The starting design is a nanobody directed at a RelE/StbE family addiction module toxin from the Patescibacteria group.

Target sequence: MIEVKFTRSFKKRSLKLSRRNQQLQKNLAKQLTLFEQDPFHPSLKTHYLEGKRTHQLSIWIQNNLRALCVKRDDYYIFFDLINHDQYYH

Starting nanobody: QVQLQESGGGLVQAGDSLRLSCAASGRINFLFILGWFRQAPGKEREFVAASFGGDFYADSVKGRFTISRNNAKNTVYLQMNSLKPEDTAVYYCVAKEFSSSLKSFLGGRELYWGQGTQVTVSS

Co-folded model of the target and the binder:
């Protein structure tokens, strides 16, 4: 089982985007639970971002929304929750 | 920082149903695991159910108990059907931020605990 951590920025972004959106709260919690069990489960559509070789992983949440994380020695840390078309800003 | 208040306990007969509620307040949000532990007389506290992303149950209650949560109200519920005398215990609402993993929640470490509500099931 892989340990998962959140940056303050990720938590703040998650709360802001999901305010009054119970379905997003459920989808995000579901995907995070699945990620902890298997980071490369097909339903997560996990892949490394292209171009920059930044070691960032993208996890599908719903629609165009993705969660971004990086791997440390023995945990993953989620640092952003953004739309797919904004990866390269 | 997190406050948990249980309600809904009581005395019922074997085969009856009961619904527990827990209102969470303070620095709590949808990224917290919410759940229930119980402690029978003379026994250690044991895991009953947890809700985050999915619902998880102890084997002894699967099929009889259903956990649910309402994130807008920061409330978690435990629907207990087909109650048995063996379910007699103090039921505790518990919470933990997900960032420490679900496994550490199931182990009972570093949880926020409510005060407990008594459930008594007579023959």
């Amino acid at each position: 089982m892989i340990e998962v951590k959140f940056t303050r920025s990720f938590k703040k972004r998650s709360l802001k985007l999901s305010r009054r959106n119970q379905q997003l709260q459920k989808n995000l919690a579901k995907q995070l639970t699945l990620f902890e069990q298997d980071p490369f489960h097909p339903s997560l559509k996990t892949h490394y971002l292209e171009g920059k070789r930044t070691h960032q992983l993208s996890i599908w949440i719903q629609n165009n929304l993705r969660a971004l994380c990086v791997k440390r020695d023995d945990y993953y840390i989620f640092f952003d929750l953004i739309n797919h078309d904004q990866y390269y800003h | 920082q997190v406050q948990l208040q249980e309600s809904g306990g009581g005395l019922v007969q074997a085969g009856d149903s009961l619904r527990l509620s827990c209102a969470a307040s303070g620095r709590i949000n949808f990224l917290f695991i919410l759940g229930w532990f119980r402690q029978a007389p003379g026994k250690e506290r044991e895991f009953v159910a947890a809700s985050f992303g999915g619902d998880f149950y102890a084997d002894s209650v699967k099929g009889r108990f259903t956990i649910s949560r309402n994130n807008a109200k920061n409330t978690v519920y435990l629907q207990m059907n087909s109650l048995k005398p063996e379910d007699t215990a103090v039921y505790y609402c518990v919470a933990k931020e997900f960032s420490s993993s679900l496994k550490s929640f199931l182990g009972g470490r570093e949880l926020y605990w409510g005060q407990g509500t008594q459930v008594t099931v007579s023959s």

Residues are numbered sequentially along each chain, not by an antibody scheme. All structures and binding outcomes here come from computation, not from measurement.

The nanobody sits against a mostly helical surface bordered by a strand. In CDR1, F30 nestles among the target's S14, L15, S18, Q25 and L28, while N29 meets L15 and L31 meets F6. F52 in CDR2 covers the target's A29 and L32, and framework residue N71 hydrogen-bonds to Q25. From CDR3, E97 forms a salt bridge with the target's K11, F98 lies against F6, L32, T33 and E36, S99 touches F6, and L102 makes a backbone hydrogen bond to E36.

Each variant is built on the current lead, initially this design, and compared with it. Substitutions always refer to the nanobody.

## Position 52

What does F52V do, given that the phenylalanine covers the target's A29 and L32?

Predicted affinity falls. Valine touches only T33, and a new backbone hydrogen bond from the binder's G53 to T33 does not compensate. The short side chain probably leaves a nonpolar patch uncovered.

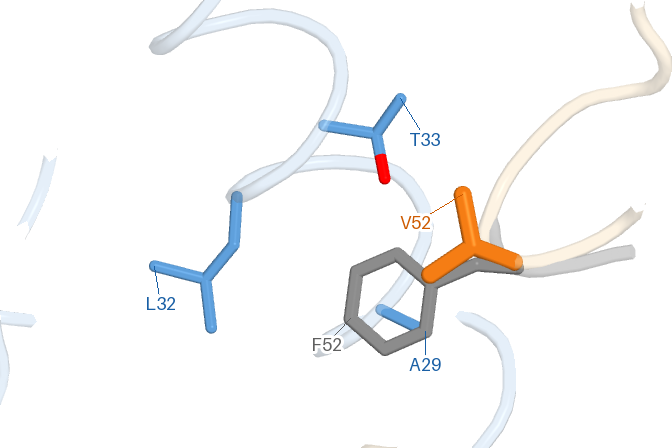
F52V near A29, L32 and T33, with the old side chain gray, the new one orange and target residues blue. Throughout, dashed lines are the polar contacts of just the one model drawn; the text counts only contacts that most of the models share.

## Positions 29, 30 and 31

These CDR1 residues contact the target from F6 through L28. How do N29D, F30Q and L31N fare together?

They are computed to be strongly unfavorable, and the nanobody has no reliable placement. Replacing two hydrophobic side chains with polar ones is a plausible cause, though the three substitutions cannot be separated.

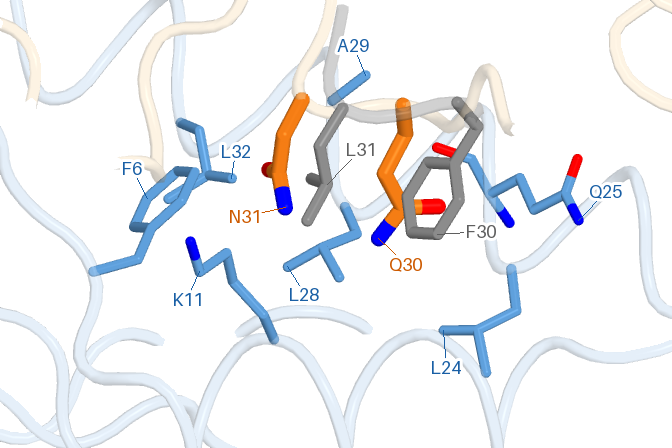
F30Q and L31N laid onto the earlier pose, near target F6, K11, Q25 and L28.

## Position 30

F30 reaches the target's S14, L15, S18, Q25 and L28. What happens with F30L?

The complex is predicted to be greatly destabilized. Leucine misses L15, and the binder's L102 loses its bond to E36, although L31, N71 and S101 pick up contacts. Hydrophobicity alone seems insufficient here without the ring's breadth.

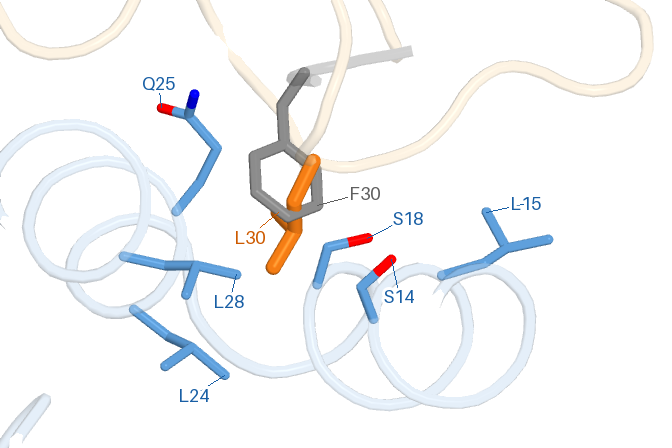
F30L among target S14, L15, S18, Q25 and L28.

## Positions 30, 53 and 98

F30 anchors CDR1, G53 grazes the target's A29, K30 and T33, and F98 lies against F6, L32, T33 and E36. What follows from F30Y, G53P and F98A?

Predicted affinity drops sharply, with no dependable pose. Alanine removes a central ring, proline restricts the backbone and tyrosine adds a hydroxyl that may not fit. Any of these could be responsible.

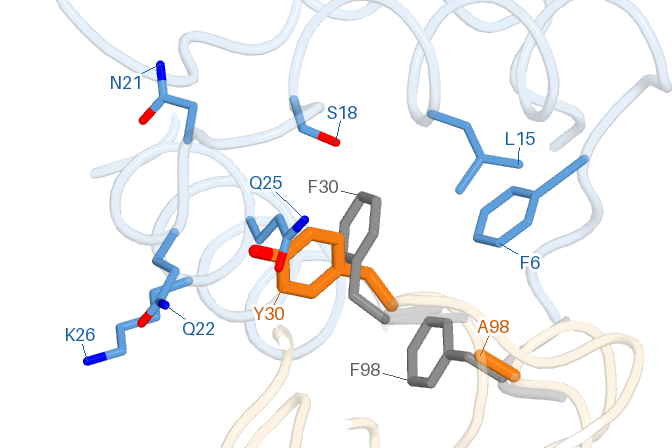
F30Y and F98A laid onto the earlier pose, near target F6, L15, S18 and Q25.

## Positions 31, 52 and 101

L31 meets the target's F6, F52 covers A29 and L32, and S101 brushes E36. What is the effect of L31P, F52I and S101E?

The set is expected to hurt badly, and the binding geometry becomes uncertain. Proline may distort CDR1, isoleucine offers less surface than a ring, and glutamate could be repelled by the target's E36.

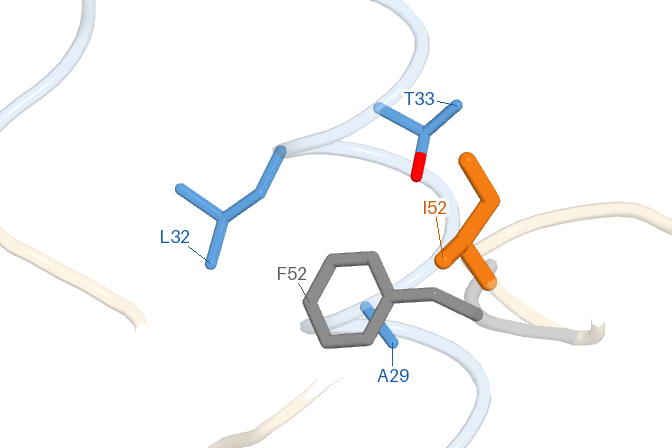
F52I laid onto the earlier pose, beside target A29, L32 and T33.

## Position 31

How does L31I, which exchanges the leucine touching the target's F6 for its isomer, turn out?

It is computed to be highly unfavorable, yielding no trustworthy complex. Isoleucine branches next to the backbone and may disturb the loop that presents the binder's F30, but there are no contacts to confirm this.

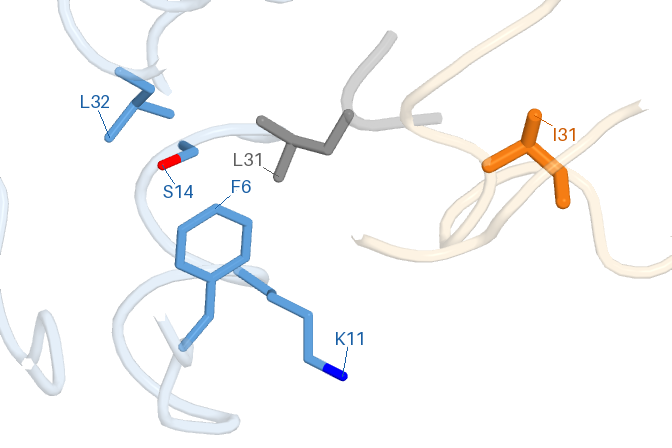
L31I laid onto the earlier pose, near target F6, K11, S14 and L32.

## Positions 54, 98 and 102

G54 skims the target's T33, F98 contacts F6, L32, T33 and E36, and L102 bonds to E36 through its backbone. Where do G54K, F98Y and L102S lead?

Together they are predicted to destabilize the complex. Y98 rests on the target's F6 and L32 and hydrogen-bonds to E36 and the L32 backbone, but K54 only brushes T33 and Q37, and S102 has no lasting contact. The loss at 102 may outweigh the new bonds, though no substitution is isolated.

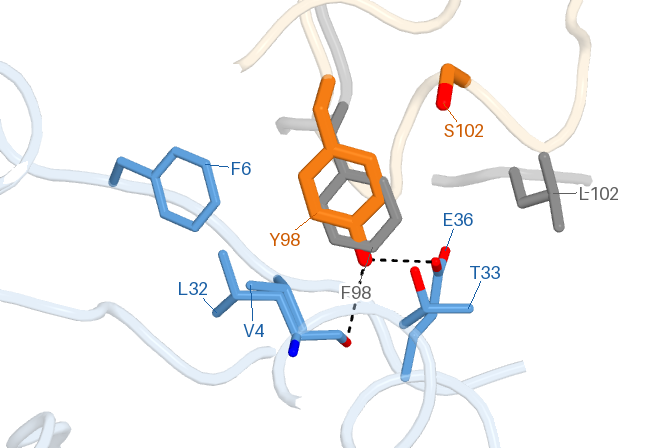
F98Y and L102S near target F6, L32, T33 and E36.

## Position 30 again

What about F30H, in the site formed by the target's S14, L15, S18, Q25 and L28?

Predicted affinity falls steeply, and no convincing pose emerges. Histidine is aromatic but smaller and more polar, so it probably suits the two target leucines poorly.

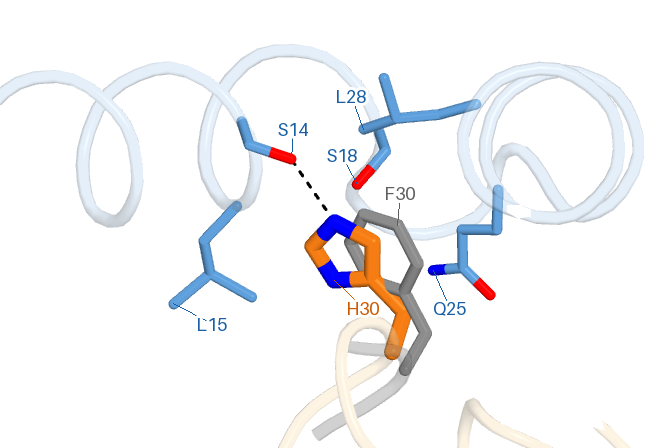
F30H beside target S14, L15, S18, Q25 and L28.

## Position 106

L106 in CDR3 makes no consistent contact with the target. What does L106R bring?

It is expected to help, and this variant becomes the current lead. Arginine also stays clear of the target, but the binder's S101 now touches M1 and E36 and forms a backbone hydrogen bond to E36. The effect looks indirect, perhaps a shift in how the loop sits.

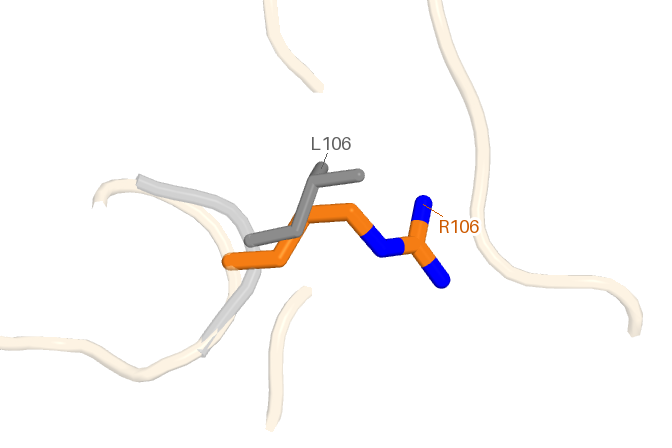
L106R, with no target residue close enough to be drawn.

## Positions 98, 100 and 111

In the current lead, F98 contacts the target's F6, L32 and E36, S100 touches E3, and L111 has no regular partner. How do F98Y, S100G and L111N compare?

Predicted affinity rises, and all three are carried forward. Y98 lies against the target's F6 and T33 and hydrogen-bonds to E36 and the L32 backbone. G100 passes lightly by V4, F6 and E36, while N111 stays out of the interface. The binder's F52 and L102 gain contact with T33, although L31 leaves K11 and S101 loses its M1 contact and E36 bond.

Tyrosine plausibly suits this mixed surface by pairing a ring with a hydroxyl. Yet it made the same bonds in the unfavorable variant with G54K and L102S, so it cannot be credited alone.

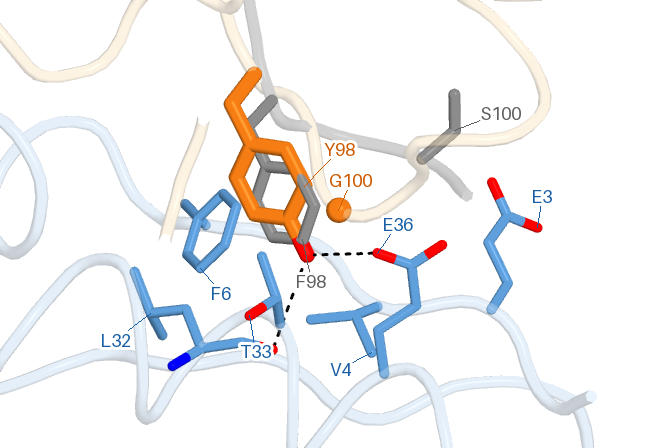
F98Y and S100G near target E3, F6, L32, T33 and E36.

## Positions 52 and 99

F52 now covers the target's A29 and T33, and S99 skims V4, K5 and F6. What comes of F52P with S99M?

The pair is predicted to destabilize the complex severely. Proline retains only T33, and methionine just grazes F6 and A29. The binder's F56 and L102 gain contacts, but F30 leaves S14, N71 loses its bond to Q25, and Y98 loses its bond to L32. Such scattered changes suggest that the whole nanobody shifts.

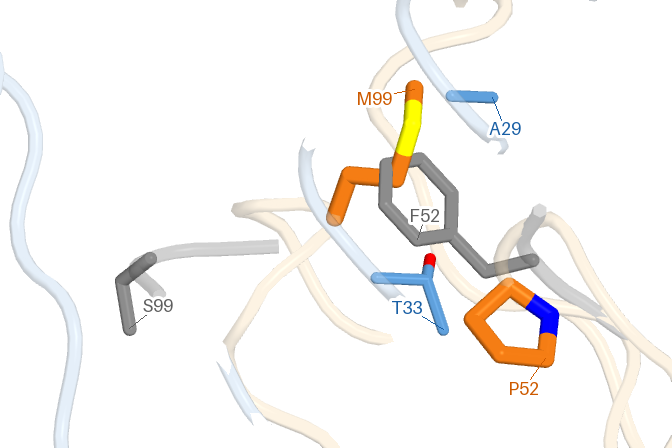
S99M and F52P, with the old binder laid onto the new pose, near target A29 and T33.

## Position 30 in the current lead

F30 still contacts the target's S14, L15, S18, Q25 and L28. How does F30L behave in this background?

It is computed to be unfavorable, though less severely than before. Leucine keeps L15 and adds a backbone hydrogen bond to Q25, but misses L28. The binder's L31 and N71 gain contacts, while L102 again loses its bond to E36. In both backgrounds, leucine seems too small to span both target leucines.

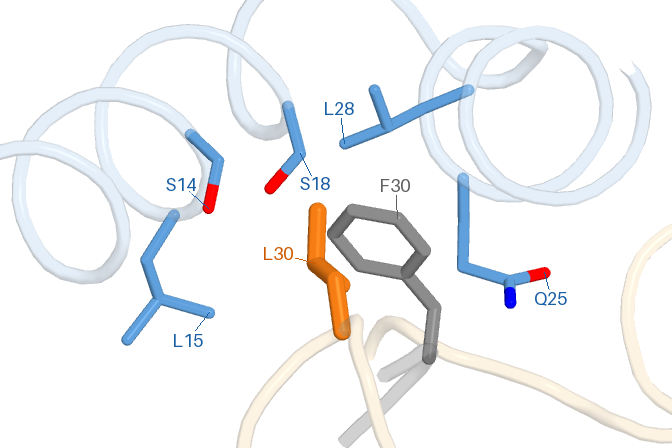
F30L among target S14, L15, S18, Q25 and L28.

## Positions 52, 100 and 102

F52 covers the target's A29 and T33, G100 lies near V4, F6 and E36, and L102 touches T33 and bonds to E36. What do F52Y, G100L and L102K do?

They are expected to hurt greatly, leaving the nanobody's position unresolved. Leucine may crowd the space at 100, and the other two add polarity at packing sites. The individual effects are unknown.

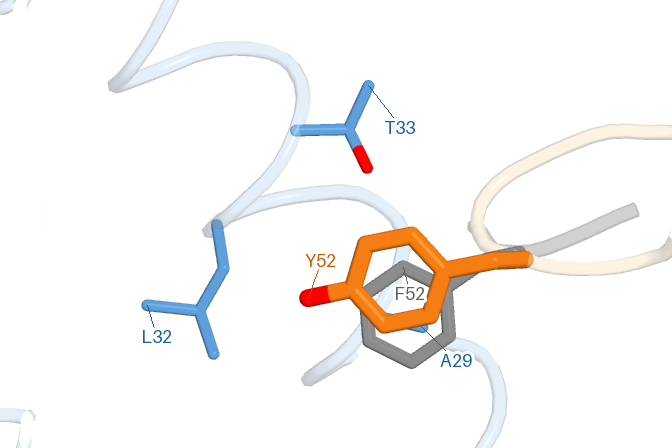
F52Y beside target A29, L32 and T33.

## Positions 29 and 97

N29 rests against the target's L15, and E97 pairs with K11. What results from N29S and E97R?

Predicted affinity declines. Serine scarcely reaches L15 and arginine finds no stable partner, although the binder's A72 gains contact with Q22. Reversing the charge removes the salt bridge to K11, a likely contributor alongside the reduced packing.

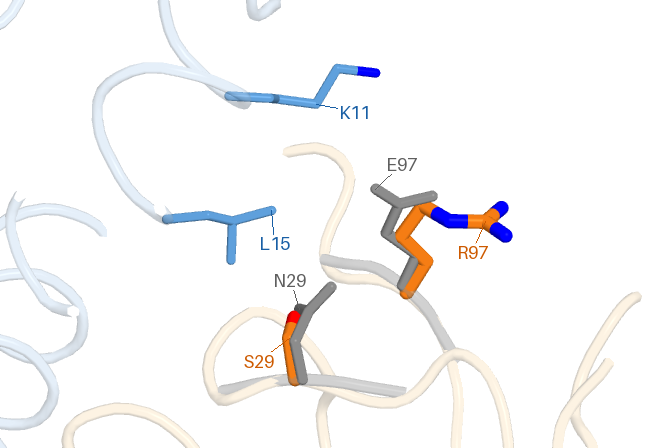
N29S and E97R near target K11 and L15.

## Positions 99 and 103

S99 lightly contacts the target's V4, K5 and F6, and K103 lies against M1. How do S99D and K103R fare?

The pair is predicted to stabilize the complex and joins the current lead. Aspartate still only brushes V4 and F6, and arginine keeps the M1 contact. These nearly unchanged contacts do not explain the gain or show which substitution supplies it.

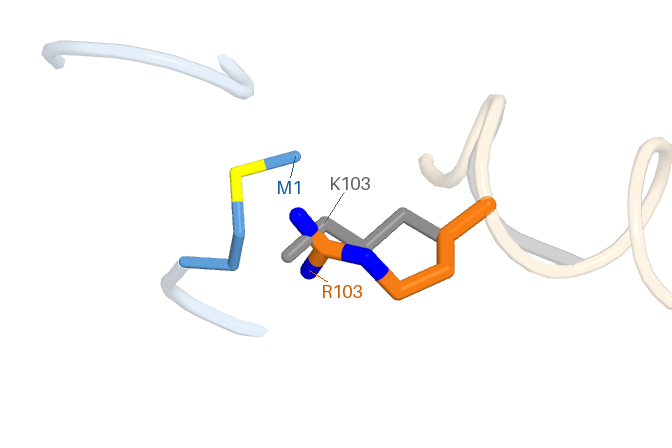
K103R beside target M1.

## Positions 52, 53 and 98

F52 covers the target's A29 and T33, G53 skims A29, K30 and T33, and Y98 contacts F6 and T33 while bonding to L32 and E36. What happens with F52L, G53A and Y98R?

The combination is computed to be very unfavorable, with no well-defined pose. Two aromatic rings disappear at once, which probably costs too much packing, and alanine may also crowd the target.

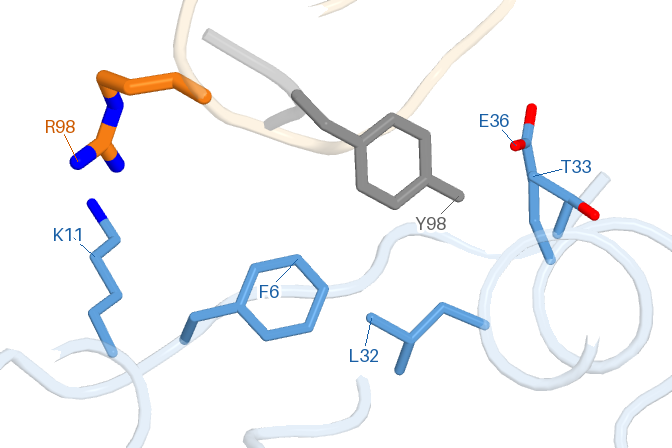
Y98R laid onto the earlier pose, near target F6, L32, T33 and E36.

## What the target asks for

The best design overall carries F98Y, S99D, S100G, K103R, L106R and L111N, all in CDR3. Its interface is confidently modelled, and it is predicted to bind far better than the starting nanobody.

Final nanobody: QVQLQESGGGLVQAGDSLRLSCAASGRINFLFILGWFRQAPGKEREFVAASFGGDFYADSVKGRFTISRNNAKNTVYLQMNSLKPEDTAVYYCVAKEYDGSLRSFRGGRENYWGQGTQVTVSS

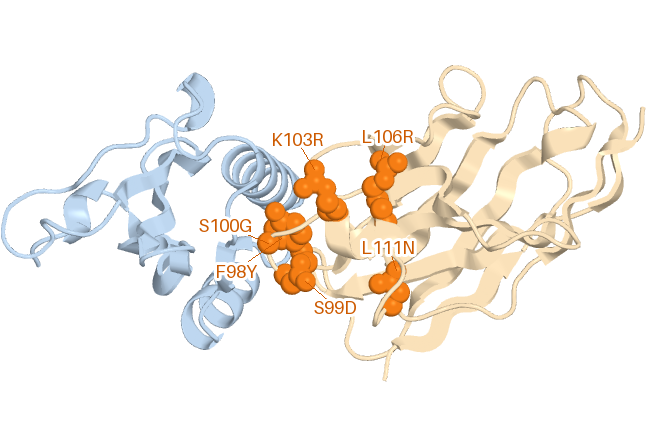
The final complex, with the target pale blue, the binder pale orange and side chains that differ from the start as orange spheres.

The predictions favor three aromatic anchors on the binder. Position 30 wants phenylalanine, spanning the target's L15 and L28. Position 52 does best with phenylalanine over A29 and T33. Position 98 suits a ring against F6, with the final design's tyrosine also bonding to E36 and the L32 backbone.

Around these anchors, the predictions favor keeping the binder's N29 and L31, both against the target's L15 in the final design, an acidic residue at 97 facing K11, N71 bonded to Q25, and L102 touching T33 and bonding to E36. Gains come with changes in CDR3, including small or polar residues at 99 and 100, arginine at 103 beside the target's M1, and arginine at 106 away from the interface. Of these, only L106R is tested alone.

The predictions argue against smaller or more polar side chains at 30, valine at 52 and isoleucine at 31. On evidence from combined substitutions only, they also discourage prolines in CDR1 and CDR2, removing the ring at 98, and a positive charge facing the target's K11.